# Substitutions in a helical minibinder against a hydrogenase maturation protease

## The target surface

The binder covers a leucine-rich patch, edged with polar side chains, on a hydrogenase maturation protease from unclassified Bdellovibrionales. Nothing here rests on a binding experiment, and every structure and effect is a computed prediction.

Target sequence: MKSRYLVGIGNYSMGDDGIGLRIAEHIAQAKLNSDFDVIEIGNHGLDLLSYLNEDVEKMLWVDCVPTGRAPGETIFFAPEDVESVKKLSGSEGVSPTTHEGDMLQILNLARSLGQHIPKIRVMGIEPEIVAPQMVLSKTLEARFPELVNEAIRQIRDESW

Starting binder, 67 residues: NRYRLLRRMRKFLERQKRKTKNPSPEQYEALLQIVDLLFDYFKEQGELDAVVIEEIDEMKEMVEEMR

Predicted complex (target, then binder):
């Protein structure tokens, strides 16, 4: 396995909540990942445990994160900061649950077990529509090529 | 998919058992919590059949043997 993972997170059936999975899927299908691996976590974050080993240098988590910014806008943060980032929205307790919360629980268990934890950056993408539909919103669809390119730049970035 | 997750978690726990001699209380509780999360996941998916329950029970026994 390669030492870098682009990790698509989300739910294909909930509109823009699928954006991370769709970005990961596209990169893999288009074979744009010659120097990193792509994985998808659409189930519980327990699959993360399978990827936490000493050979992994870094992970980019690509996910829908509602923060009150404009739809399709990106924000970058460490997983531990997710609650602080969401509170910038000014809408406490009204957003759907974030996948990062489940993933953080798994990370904390892994730390308790002495597992290697790679460097992790979240690429949070502001949704427009989070509702039962199998397609992205028009806003995120229009931004899709730019979001794919940004994810690739981020996982290749040597500064982190 | 569901059987792949069960297989991955069994392999993970088997590795922990081989690597972790005399686990601390914190380590032991973390392993039990992983088993509980696995059970809760399959429950939420409506996929707790007899095979899944037996596999998870075997994993719980494996963790309990580490104590």
């Amino acid at each position: 396995m390669k030492s870098r993972y682009l990790v698509g997170i989300g739910n294909y059936s909930m509109g823009d909540d699928g954006i991370g999975l769709r970005i990961a899927e596209h990169i893999a299908q288009a074979k744009l990942n010659s120097d990193f691996d792509v994985i998808e976590i659409g189930n519980h974050g327990l699959d993360l445990l399978s990827y936490l080993n000493e050979d992994v240098e870094k992970m980019l988590w690509v996910d829908c994160v509602p923060t009150g910014r404009a739809p399709g806008e990106t924000i970058f943060f460490a997983p531990e900061d997710v609650e602080s980032v969401k509170k910038l929205s000014g809408s406490e307790g009204v957003s759907p649950t974030t996948h990062e919360g489940d993933m953080l629980q798994i990370l904390n268990l892994a730390r308790s077990l002495g597992q290697h934890i790679p460097k992790i950056r979240v690429m949070g993408i502001e949704p427009e529509i989070v509702a039962p539909q199998m397609v992205l919103s028009k806003t995120l669809e229009a931004r899709f090529p730019e979001l794919v390119n940004e994810a690739i730049r981020q996982i290749r970035d040597e500064s982190w | 998919n569901r059987y792949r997750l069960l297989r991955r978690m069994r392999k993970f726990l088997e590795r922990q058992k081989r690597k972790t001699k005399n686990p601390s209380p914190e380590q032991y509780e973390a392993l039990l919590q992983i088993v509980d999360l696995l059970f809760d996941y399959f429950k939420e998916q409506g996929e707790l059949d007899a095979v899944v329950i037996e596999e998870i029970d075997e994993m719980k026994e494996m963790v309990e043997e580490m104590r």

On the target, one helical stretch presents L46, D47, L49 and S50, and another presents Q105, I106, L109, S112 and L113. Loop residues N43, H44 and Q115 border them. The binder meets this surface with the first two of its three helices.

All substitutions are in the binder. Each mutant is built on and compared with the template, the best design up to that point, which is initially the starting sequence.

## Helices 1 and 2 across the leucine patch

Mutant 1 combines N1->S, F12->Y and Q33->E and is predicted to be neutral. In helix 1, Y12 keeps the contact that F12 makes with target L49 and adds a hydrogen bond to target Q115, but leaves target L113. Binder Q16 loses its own bond to Q115. In helix 2, E33 stays against target L109 and gains a hydrogen bond to target Q105, while position 1 remains off the interface. Gains and losses may cancel, and the template is unchanged.

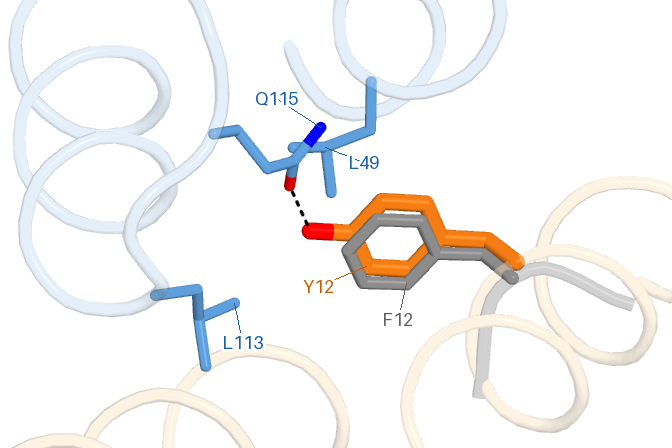
F12->Y near target L49, L113 and Q115, with the old side chain in gray, the new one in orange and target residues in blue. Only one of the repeated predictions is pictured each time, with dashes for its possible hydrogen bonds; only those that persist from model to model count as bonds in the text.

With E26->I, Q27->R and L38->F, all in helix 2, computed binding of mutant 2 goes down sharply. The model cannot place it reliably, so only the old contacts are known. Binder E26 hydrogen-bonds to target S112, which an isoleucine side chain cannot do. Binder Q27 and L38 rest against target L113 and L46, where added charge or bulk may fit poorly.

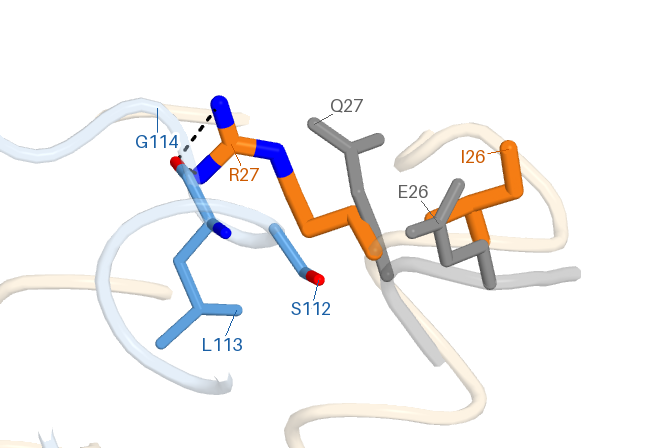
Q27->R and E26->I beside target S112, L113 and G114.

Mutant 3, carrying R8->K, M9->L, E26->L and A30->E, is far less likely to bind, by the model. No dependable complex emerges. In the template's helix 1, R8 forms a salt bridge with target D47, and M9 lies against target L46 and L49. Both replacements are conservative. The helix 2 changes look harsher, removing the partner of target S112 and putting a carboxylate where A30 meets target L113, but their effects cannot be separated.

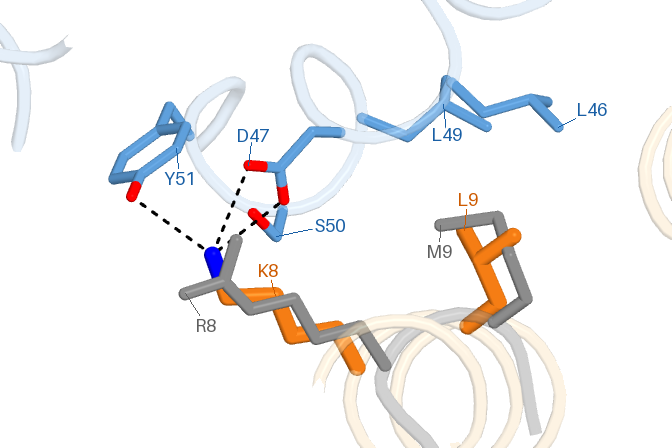
R8->K and M9->L near target L46, D47, L49 and S50.

L5->N, F12->M and L37->F together, in mutant 4, are predicted to be severely damaging. The binding geometry is uncertain. Binder L5 only grazes target L46 and D47, but F12 spans target L49, L113 and Q115, and L37 sits against target L46 and Q105. Losing one ring and introducing another may spoil the fit to the leucines. The starting design remains the template.

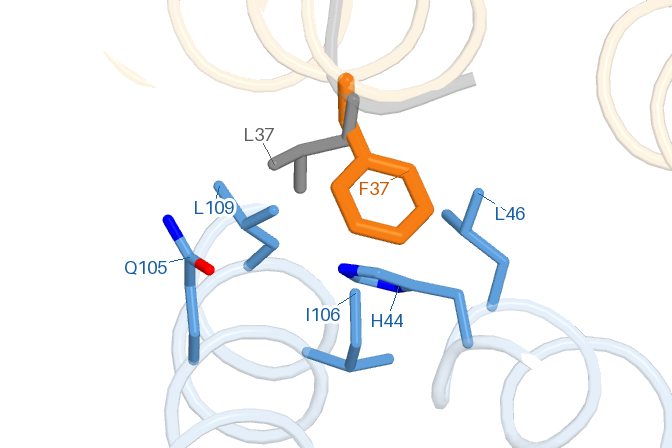
L37->F, overlaid on the earlier design's pose, among target H44, L46, Q105, I106 and L109.

## Helix 1 and the edge around target D47

Mutant 5 brings L5->F, R8->T, F12->Y and E61->A, a set expected to enhance affinity. Unlike leucine, F5 lies broadly against target N43, H44, L46 and D47. The shorter T8 gives up the salt bridge and just brushes target S50. Binder Y12 again replaces Q16 as the hydrogen-bond partner of target Q115, and A61 in helix 3 makes no lasting contact. Binder I34 shifts from target L109 to L46, and M9 leaves target L49. Since Y12 also occurs in neutral mutant 1, the wider coverage by F5 is a plausible, though unisolated, source of the gain. This mutant becomes the template.

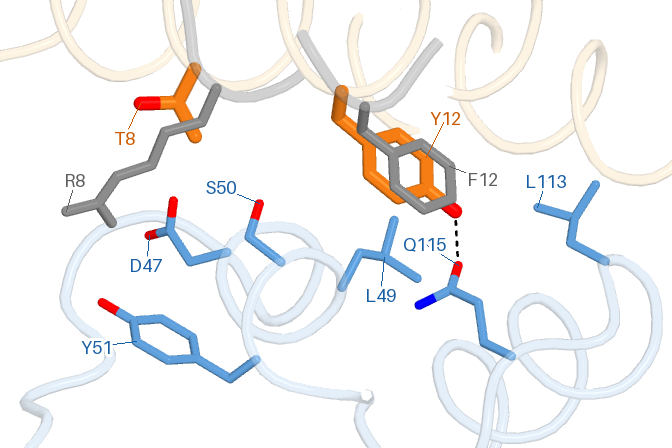
F12->Y and R8->T with target D47, L49, S50, L113 and Q115.

Computed binding goes down for mutant 6, which has F5->R, M9->V, Q27->I and I34->Y. Binder R5 forms a salt bridge with target D47 but abandons target N43 and H44. V9 no longer reaches target L46, I27 only skims target L113, and E26 loses target S112. Binder Y34 hydrogen-bonds to the backbone of target L46 and adds contact with target L109. The new polar interactions apparently do not repay what is lost.

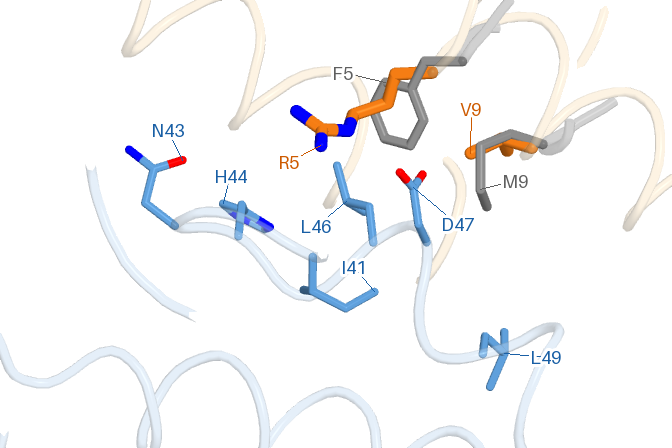
F5->R and M9->V near target N43, H44, L46, D47 and L49.

## Helix 2 and the surrounding positions

In mutant 7, E26->R, I34->T, L38->A and Y41->F are predicted to be strongly deleterious. The model finds no convincing arrangement. The set reverses the charge facing target S112, shrinks the side chains covering target L46 and L49, and removes a hydroxyl beside target N43 and H44. Thinner nonpolar cover for the leucines is one likely cost.

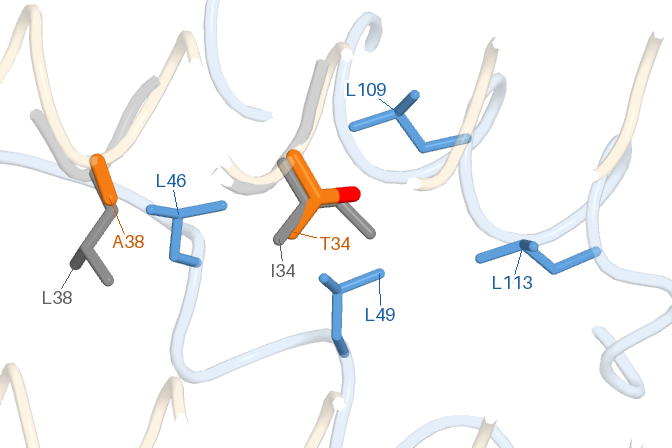
I34->T and L38->A opposite target L46, L49, L109 and L113.

Mutant 8, with T20->I, K43->R and I53->R, is more likely to bind, by the model. Binder I20, in the loop before helix 2, makes a faint new contact with target L113, a suitable neighbor for a nonpolar side chain. Binder positions 43 and 53, in helices 2 and 3, have no sustained target contact before or after. The contacts do little to explain the gain. All three substitutions enter the template.

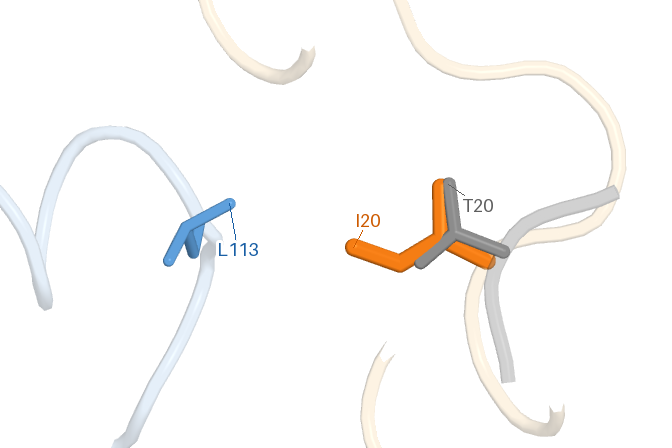
T20->I beside target L113.

The substitutions T8->S, L31->Q, L37->I and L38->V of mutant 9 are expected to reduce affinity. Binder I37 keeps target L46 but loses Q105, and V38 scarcely reaches target L46. Q31 still meets target L113, now with a polar amide, and S8 grazes target D47 instead of S50. Binder R4 gains a salt bridge to D47, which seems insufficient to offset looser packing along helix 2.

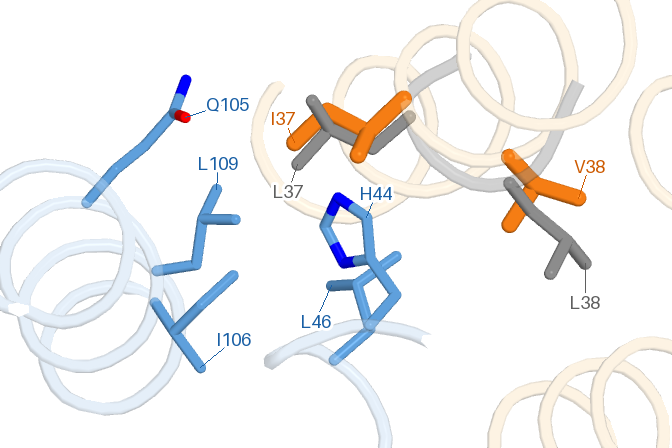
L37->I and L38->V near target H44, L46, Q105, I106 and L109.

## The outer faces and the rim near target Q115

K11->A, P25->D, V52->T and E65->G, combined in mutant 10, are predicted to be tolerated, with no clear gain. These positions span all three helices, and none holds a contact with the target in either form, which probably explains the indifference. The template is retained.

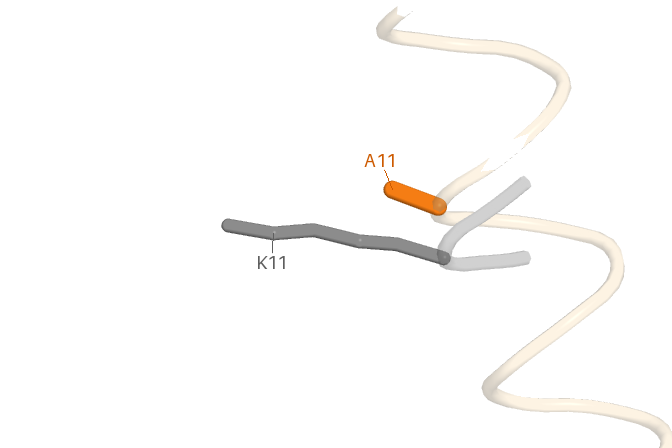
K11->A, with no target residue near enough to be drawn.

For mutant 11, which carries K19->R, K21->P and E54->R, computed binding stays about level. Binder K19 in helix 1 only brushes target Q115, whereas R19 hydrogen-bonds to the backbone of target L113. Positions 21 and 54 remain off the interface. A bond at the rim may add little because it competes with water.

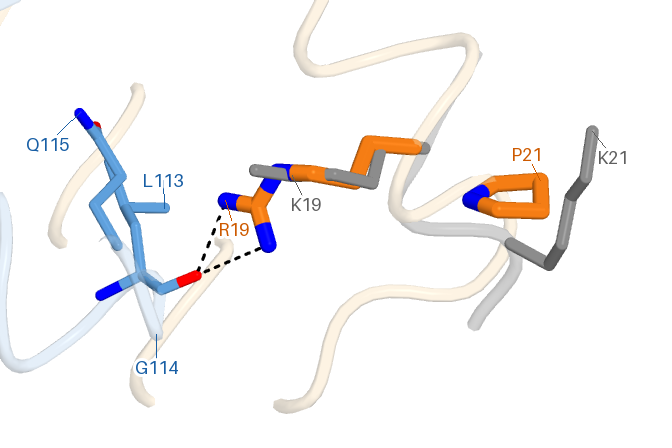
K19->R and K21->P near target L113, G114 and Q115.

Mutant 12 pairs K19->R with E29->N and M62->I and is predicted to be neutral. The same backbone bond to target L113 forms, binder F5 slips off target N43, and positions 29 and 62 make no lasting contact. R19 thus brings no net benefit in either combination and is not carried forward.

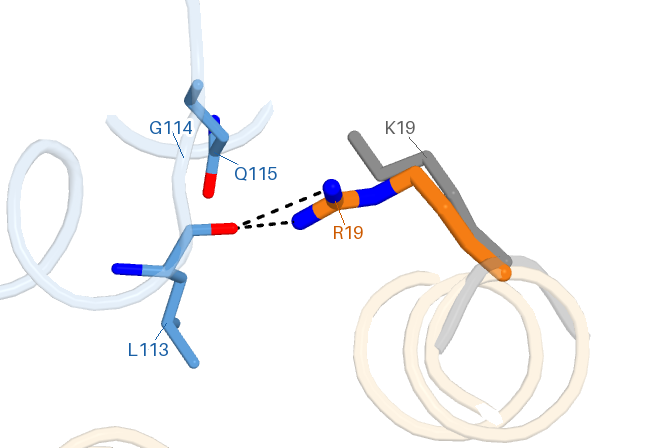
K19->R with target L113, G114 and Q115.

## Side chains around target L46 and L49

Y12->I, E26->H and A30->L make mutant 13 much less likely to bind, by the model. Its position on the target is unresolved. Isoleucine lacks both the ring that binder Y12 lays against target L49 and the hydroxyl that bonds to target Q115. Histidine alters the partner of target S112, and leucine may crowd target L113 where alanine fits.

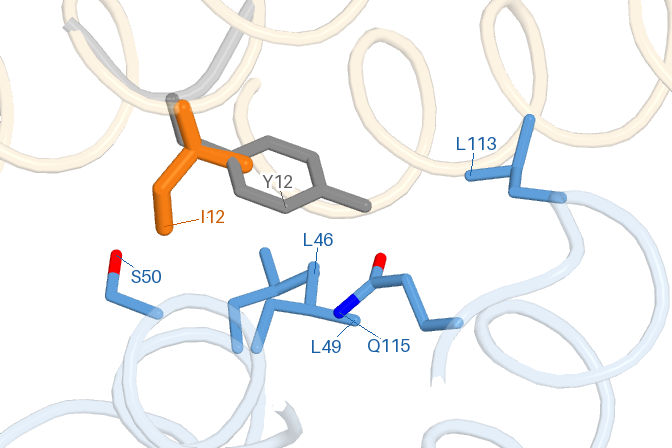
Y12->I, overlaid on the earlier design's pose, near target L46, L49, S50, L113 and Q115.

Mutant 14 has F5->V, R15->N and L38->A, and its computed binding falls steeply. Binder V5 loses target N43 and H44, and both V5 and A38 retain only a marginal touch on target L46. N15 drops a slight contact with target S50. Binder L37 and I34 also leave L46, with I34 moving from target L49 to L109. Despite new contacts from binder M9 and Y12, uncovering target L46 offers a likely explanation.

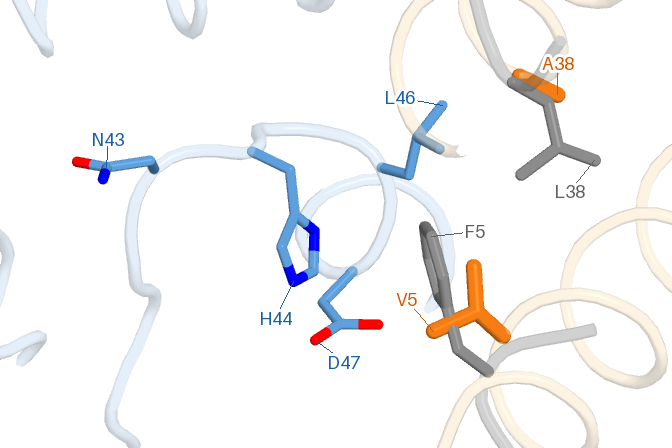
F5->V and L38->A around target N43, H44, L46 and D47.

In mutant 15, F5->M, L38->F and Y41->W are expected to reduce affinity greatly. Binder M5 keeps target H44 and D47 but not N43 or L46. W41 still meets target H44 but loses the tyrosine's hydrogen bond to target N43. Although F38 contacts target L46, binder M9 and I34 no longer do, suggesting that the larger rings displace their neighbors.

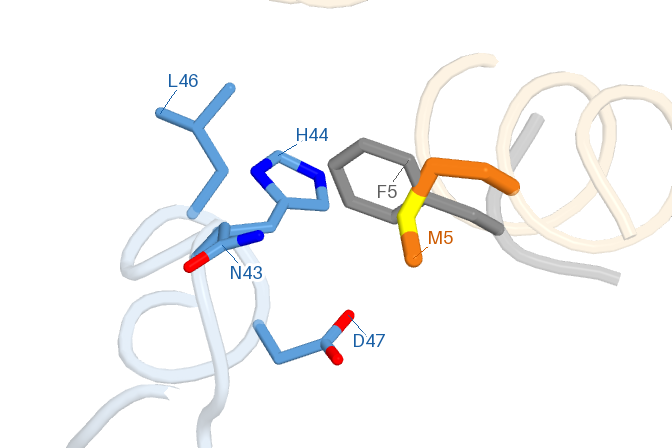
F5->M beside target N43, H44, L46 and D47.

The set in mutant 16, T8->R, P25->D, Q45->E and V51->E, is predicted to be deleterious. Binder R8 restores the salt bridge to target D47, and Y41 gains a hydrogen bond to target H44. However, F5 loses target N43, and I34 trades target L46 for L109. The new acidic residues make no steady contact, and D25 also appears in tolerated mutant 10. The shifted packing may matter, but the cause is unclear.

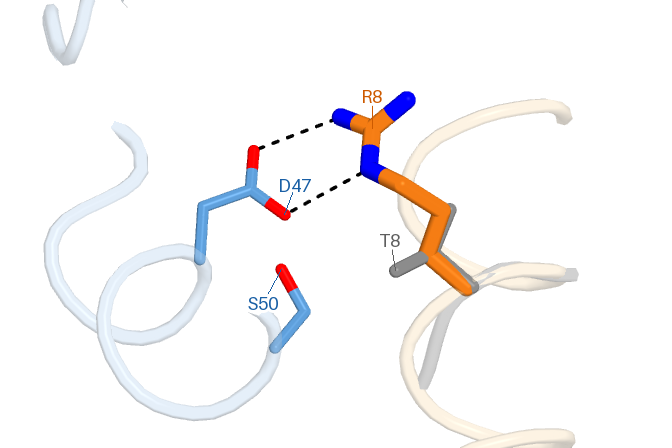
T8->R with target D47 and S50.

With Q16->T, K19->N and I34->W, mutant 17 is predicted to be heavily damaged. Binder T16 and N19 lose light contacts around target Q115. W34 touches target L49 but no longer L46, and F5 leaves target N43. The indole may be too bulky for this central position.

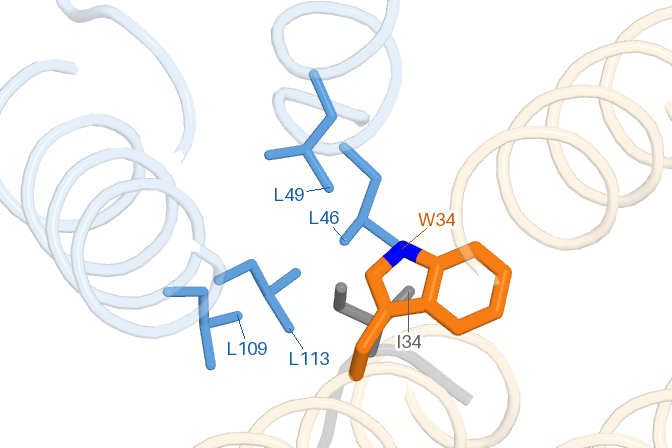
I34->W among target L46, L49, L109 and L113.

## The complete interface

The best design overall is mutant 8, which carries L5->F, R8->T, F12->Y, T20->I, K43->R, I53->R and E61->A. Its interface is modelled with confidence, and it is predicted to bind better than the start.

Final sequence: NRYRFLRTMRKYLERQKRKIKNPSPEQYEALLQIVDLLFDYFREQGELDAVVREEIDEMKAMVEEMR

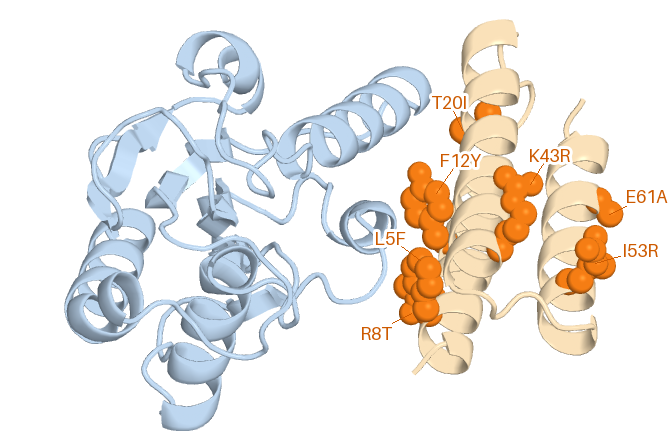
The whole final complex, with the target in pale blue, the binder in pale orange and side chains that differ from the start as orange spheres.

Because substitutions come in groups, preferences at single positions are inferences. The predictions favor close nonpolar cover of target L46 and L49. Binder M9, I34, L37 and L38 supply it with medium-sized side chains, and every mutant that shrinks or enlarges position 34 or 38 fares worse. Aromatic residues suit the edges: binder F5 across target N43 to D47, Y41 against target N43 and H44, and tyrosine or phenylalanine at position 12 between target L49 and Q115.

On the other target helix, the predictions favor keeping binder Q27, the small A30 and L31 against L113, with Q33 or a glutamate against L109. Binder E26 is best left facing target S112, since no mutant replacing it yields a reliable complex.

The predictions argue against trading this packing for polar bonds. Every mutant that gains a salt bridge to target D47 is less favorable overall, and extra hydrogen bonds at the rim bring no clear return on their own.